The target is a STAS-like domain-containing protein from Aliarcobacter skirrowii, and the sequence used here may be one domain of it. Its site combines nonpolar side chains (M46, V48, L84, I88, F96) with a polar cluster (S49, S50, N53) and several charges, including R17, D81 and E83.

Target sequence: MKIDIKEVIQRPQATVRTDGVKVYEAIEKLLDNKEKVEVDFSKITMVVSSFLNAAIGKLYGKYDEQFINENVKMIGLCEDDMELLNDIVIPNAKSFFENQNRIEKIEKNILGE

The binder is a 63-residue minibinder that lays its first helix across this site, with support from its second. Every structure and change in binding described here comes from a computer model's assessment of predicted interfaces, and none is measured.

Starting design: SRRKRIMKKIKKQLFDLFTPLDYMELDVKALGGEEADKTVKIIRTIRGIALEIFIELFKNDPN

The first round tests K11F in the binder's first helix, where lysine forms a salt bridge with target D81 and rests against L84. The change is predicted to be strongly deleterious, and the starting design remains the current lead. The variant cannot be placed reliably on the target, but a plausible cost is the loss of a positive partner for D81.

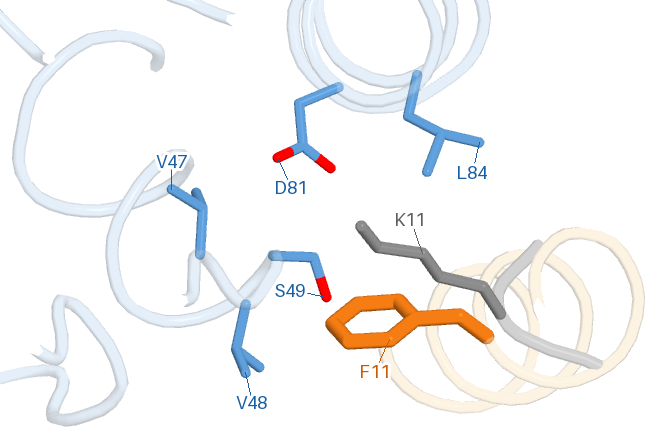
K11F laid onto the earlier design's pose near target D81 and L84, with the old side chain gray, the new one orange and target residues blue. Here and below, any dashes link polar atoms that lie close in one sampled model; only those that persist from model to model count as bonds in the text.

Round two tries L26K, replacing a binder leucine that leans on target F96. The modelled interaction gets much weaker, so leucine stays. The variant's position is uncertain, though lysine probably makes a poorer neighbor for the ring and may be repelled by target R17.

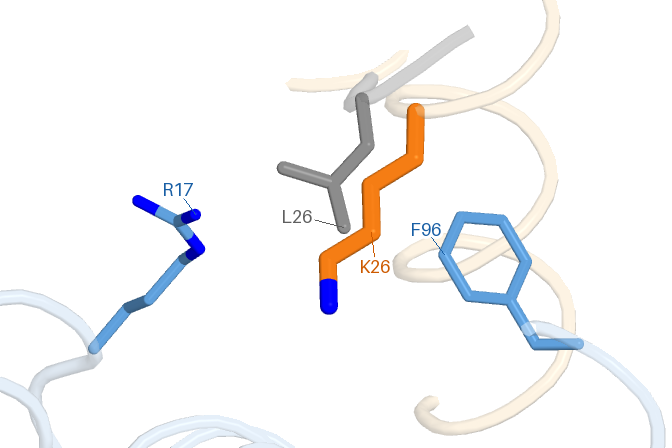
L26K beside target R17 and F96.

Round three makes F15A. This binder phenylalanine touches target V48, S49, L52, L84, I88 and V89, and has a backbone hydrogen bond to S49. Predicted affinity is much higher, and the variant becomes the current lead. Alanine retains only the contact with I88, while binder F18 reaches target S50 and binder K12 pairs with target E83. The ring may have been too bulky for the helix to settle well, despite all it touched.

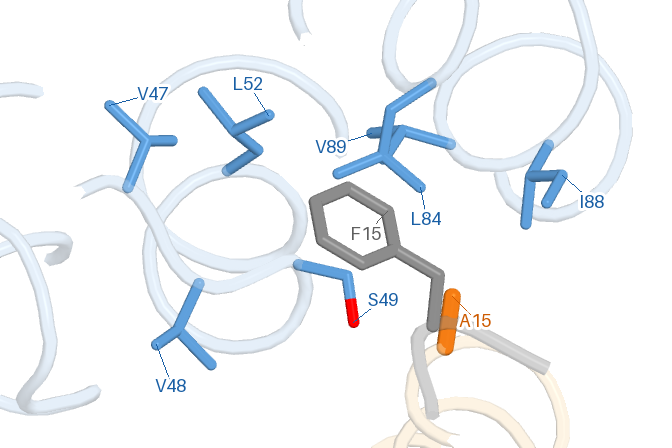
F15A among target V48, S49, L52, L84, I88 and V89.

In round four, R47E reverses the charge of a second-helix arginine lying against the target's own positive R17. The variant is expected to be a weaker binder and is dropped. Glutamate only grazes target S50, and it is binder E25 that gains a salt bridge to R17. Meanwhile binder R44 comes close to R17, so the repulsion may simply have moved, while a useful packing contact is lost.

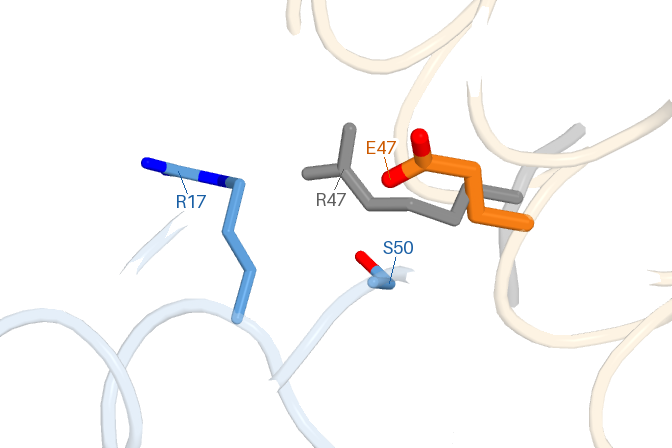
R47E with target R17 and S50.

Round five brings P20A, at a first-helix proline with no lasting contact with the target. The change is predicted to be beneficial and joins F15A in the current lead. Alanine also stays clear of the target, but binder A15 now reaches target L84 as some peripheral contacts fade. Proline interrupts a helix's backbone hydrogen bonding, so the gain probably comes from a more regular helix.

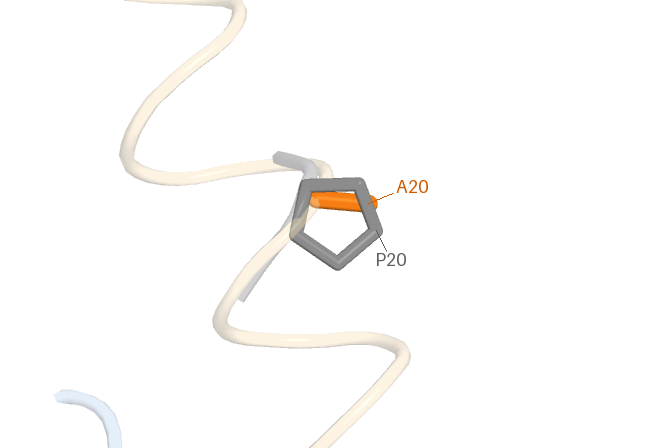
P20A, with no target residue close enough to draw.

Round six tests D16L, where the binder's aspartate just brushes target I88. The predicted effect is neutral, and the change is not kept. Leucine makes fuller contact with I88, and binder K11 and K12 settle against target L84, yet this extra packing brings no evident gain.

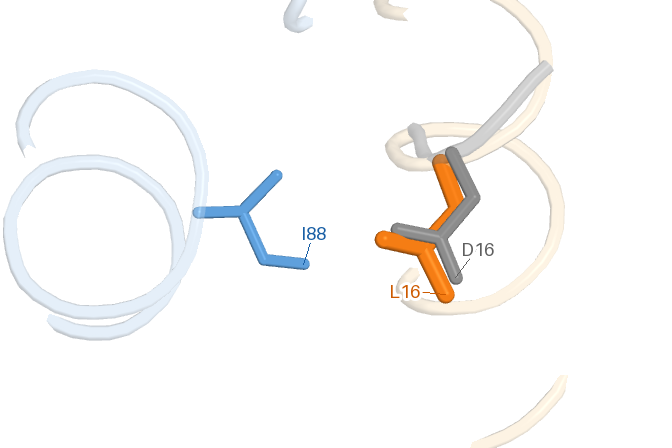
D16L next to target I88.

Round seven returns to the binder lysine paired with target D81, this time with K11M. Predicted affinity falls sharply, and lysine is retained. Methionine finds no lasting partner, and binder A15 and Y23 lose touch with target L84 and A93, respectively. Since methionine resembles lysine in shape, its failure alongside phenylalanine's suggests that the charge matters in these designs.

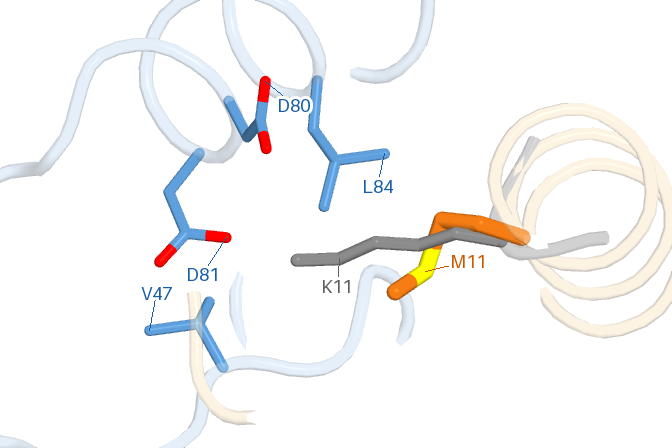
K11M near target D80, D81 and L84.

Round eight introduces D22P. The binder's aspartate forms a salt bridge with target R17 and hydrogen bonds with S50 and N53. A much weaker binder is expected, and the current lead stands. The model offers no trustworthy arrangement for this complex. Proline cannot supply those polar bonds and is likely to distort the helix, two costs that this round cannot separate.

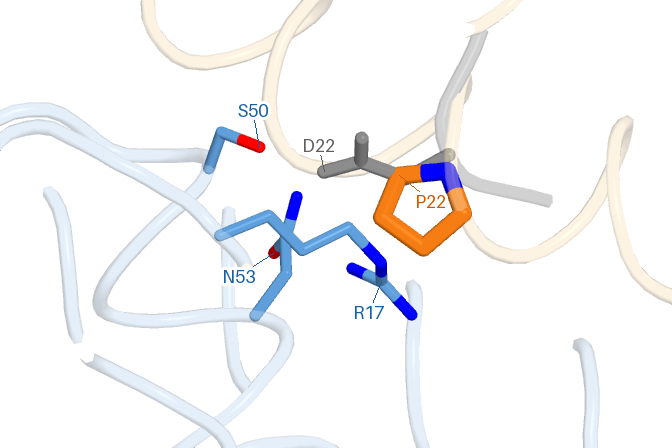
D22P laid onto the earlier design's pose, with target R17, S50 and N53.

In round nine, L14M replaces a binder leucine that skims target S49. The modelled interaction is about as strong as before, so the change is left out. Methionine is just as marginal a contact, and although the binder's terminal N63 gains a backbone hydrogen bond to target T45, no net benefit follows.

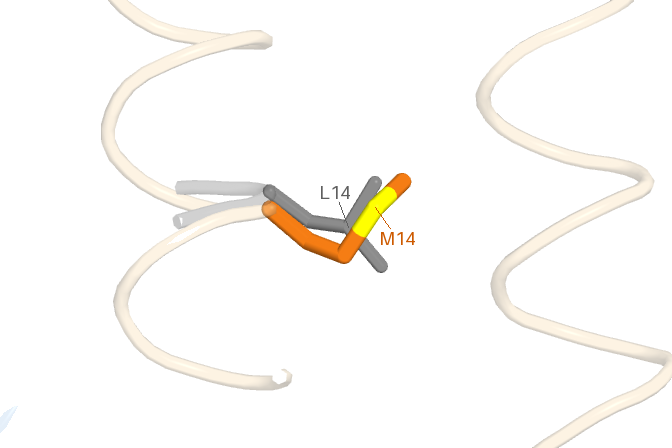
L14M, with no target residue near enough to be shown.

Round ten tries L51H in the second helix, where leucine nestles against target T15 and V48. This is predicted to be highly deleterious and is discarded. Histidine hydrogen-bonds to the backbone of T15 but gives up the leucine's packing, and binder R47 no longer rests on target R17. A polar ring seems a poor substitute for a compact aliphatic group here.

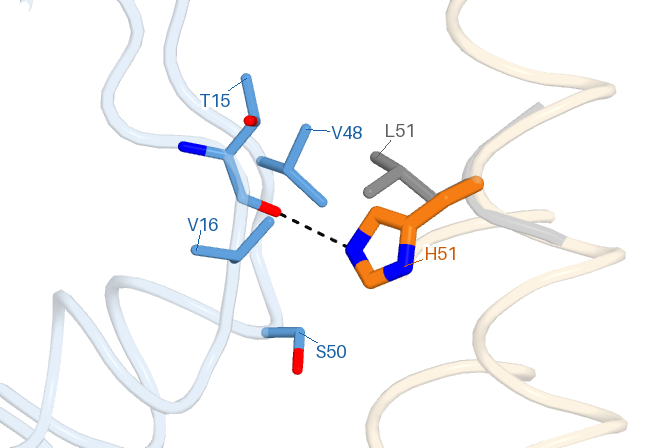
L51H near target T15, V16, V48 and S50.

Round eleven makes F58M, at a binder phenylalanine in light contact with target M46. Predicted affinity is lower, and phenylalanine stays. Methionine engages M46 more fully, but the first helix loses the salt bridge from K11 to target D81, along with contacts to target L84 and I88. The local gain may come at the price of shifting the whole binder.

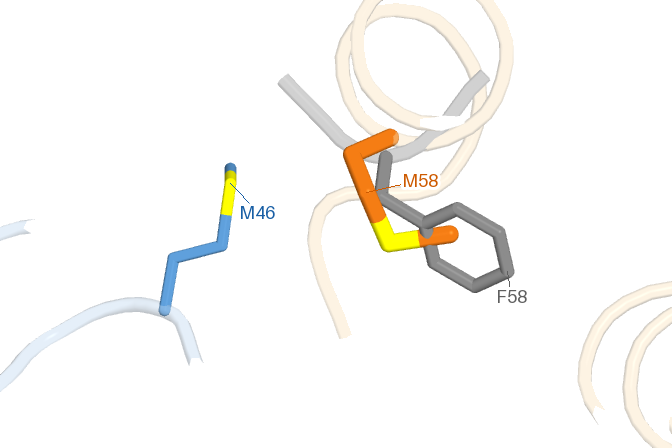
F58M beside target M46.

Round twelve tests A15N, where the binder's alanine now touches target L84 and I88. The modelled interaction gets stronger, and this variant takes over as the current lead. Asparagine keeps the L84 contact and hydrogen-bonds to both the side chain and backbone of target S49, while binder T19 bonds to target S49 and N53. A modest polar side chain appears to satisfy the serine without phenylalanine's bulk. The salt bridge from binder K11 to target D81 disappears, so that pairing is evidently not always required.

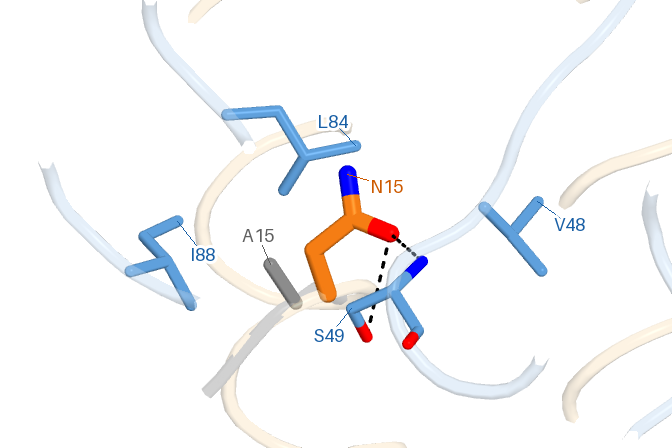
A15N with target V48, S49, L84 and I88.

Round thirteen tries L51W, replacing the binder leucine that at this stage touches target T15. The variant is expected to be a far weaker binder and is set aside. Tryptophan reaches both T15 and V48, but binder D22 loses its salt bridge to target R17, and binder K29 moves near that like charge. As with histidine, a ring here seems to disturb the fit around R17.

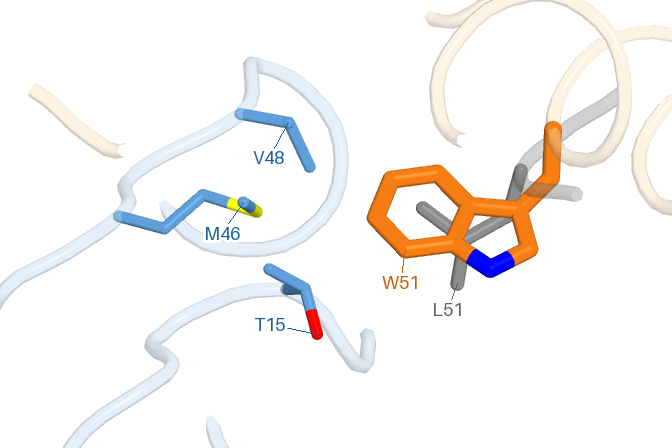
L51W among target T15, M46 and V48.

Round fourteen changes the binder's terminal residue with N63D. The asparagine touches target T45 and C78, shares a backbone hydrogen bond with T45 and also bonds to D81. Predicted affinity is essentially unchanged, and asparagine is kept. Aspartate holds only the C78 contact and sits near the like-charged D81. These contacts do not explain the tolerance, though a flexible chain end may contribute little either way.

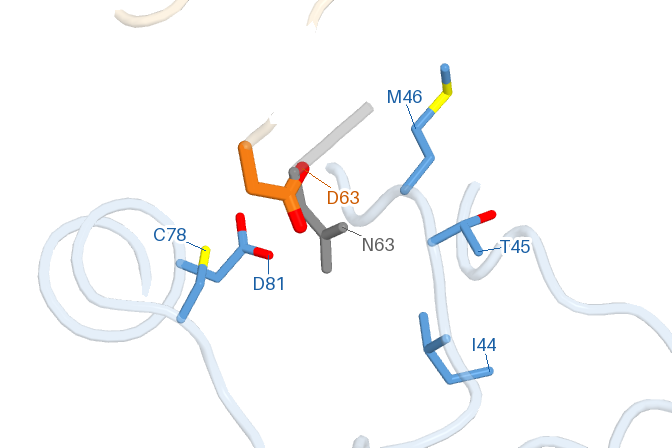
N63D near target T45, C78 and D81.

Round fifteen revisits the binder leucine resting on target F96, with L26Y. The change is predicted to be neutral and is not adopted. Tyrosine keeps F96, adds target F97 and hydrogen-bonds to target R17, while the binder's tail loosens from target T45. Taken with the lysine result, this suggests that the position needs an uncharged packing surface and gains little from a larger one.

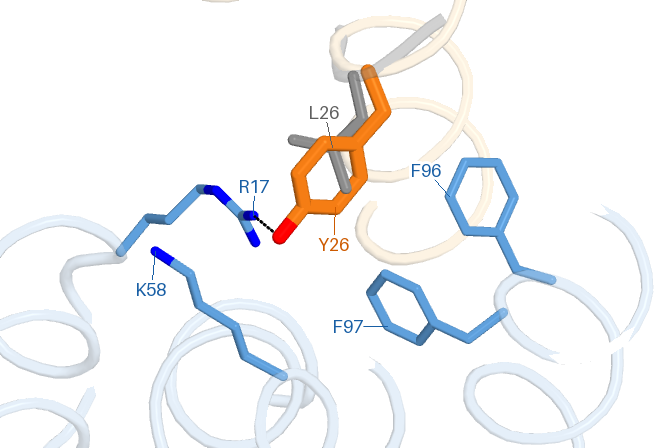
L26Y with target R17, F96 and F97.

Round sixteen tests K38E, at a second-helix lysine with no persistent target contact. The modelled interaction gets neither stronger nor weaker, and the current lead is unchanged. Glutamate likewise finds no partner, and binder P62 slips off target T45. This charge probably lies too far from the interface to matter.

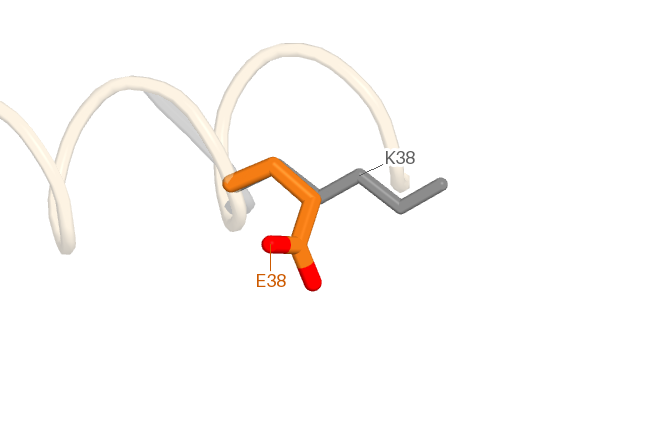
K38E, with no target residue within drawing range.

The best design overall is the one from round twelve, which differs from the start by F15N and P20A. Its interface is modelled with confidence, and it is expected to be a much stronger binder than the starting design.

Final design: SRRKRIMKKIKKQLNDLFTALDYMELDVKALGGEEADKTVKIIRTIRGIALEIFIELFKNDPN

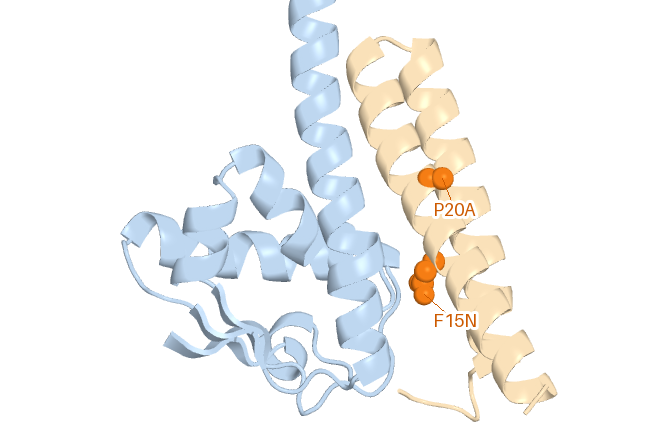
The whole final complex, with the target pale blue, the binder pale orange and side chains that differ from the start as orange spheres.

For this target, the predictions favor a proline-free first helix that presents modest polar side chains to the center of the site. Binder N15 and T19 serve target S49, T19 also reaches N53, and an acidic D22 links target R17, S50 and N53. Nonpolar contacts flank this network: binder F18 and F54 cover target V48, F54 also meets M46, and Y23 and a leucine or tyrosine at position 26 cover target F96. Among the residues tried, the predictions also prefer lysine at binder position 11, arginine at 47, leucine at 51 and phenylalanine at 58, while positions 14, 16, 38 and 63 tolerate the changes tested.

They disfavor a bulky ring at binder position 15, rings at 51, proline at 20 or 22, lysine at 26 and nonpolar replacements at 11. Added contacts alone do not raise predicted affinity, and the favored side chains appear to be those that let the first helix sit comfortably on the target's polar cluster.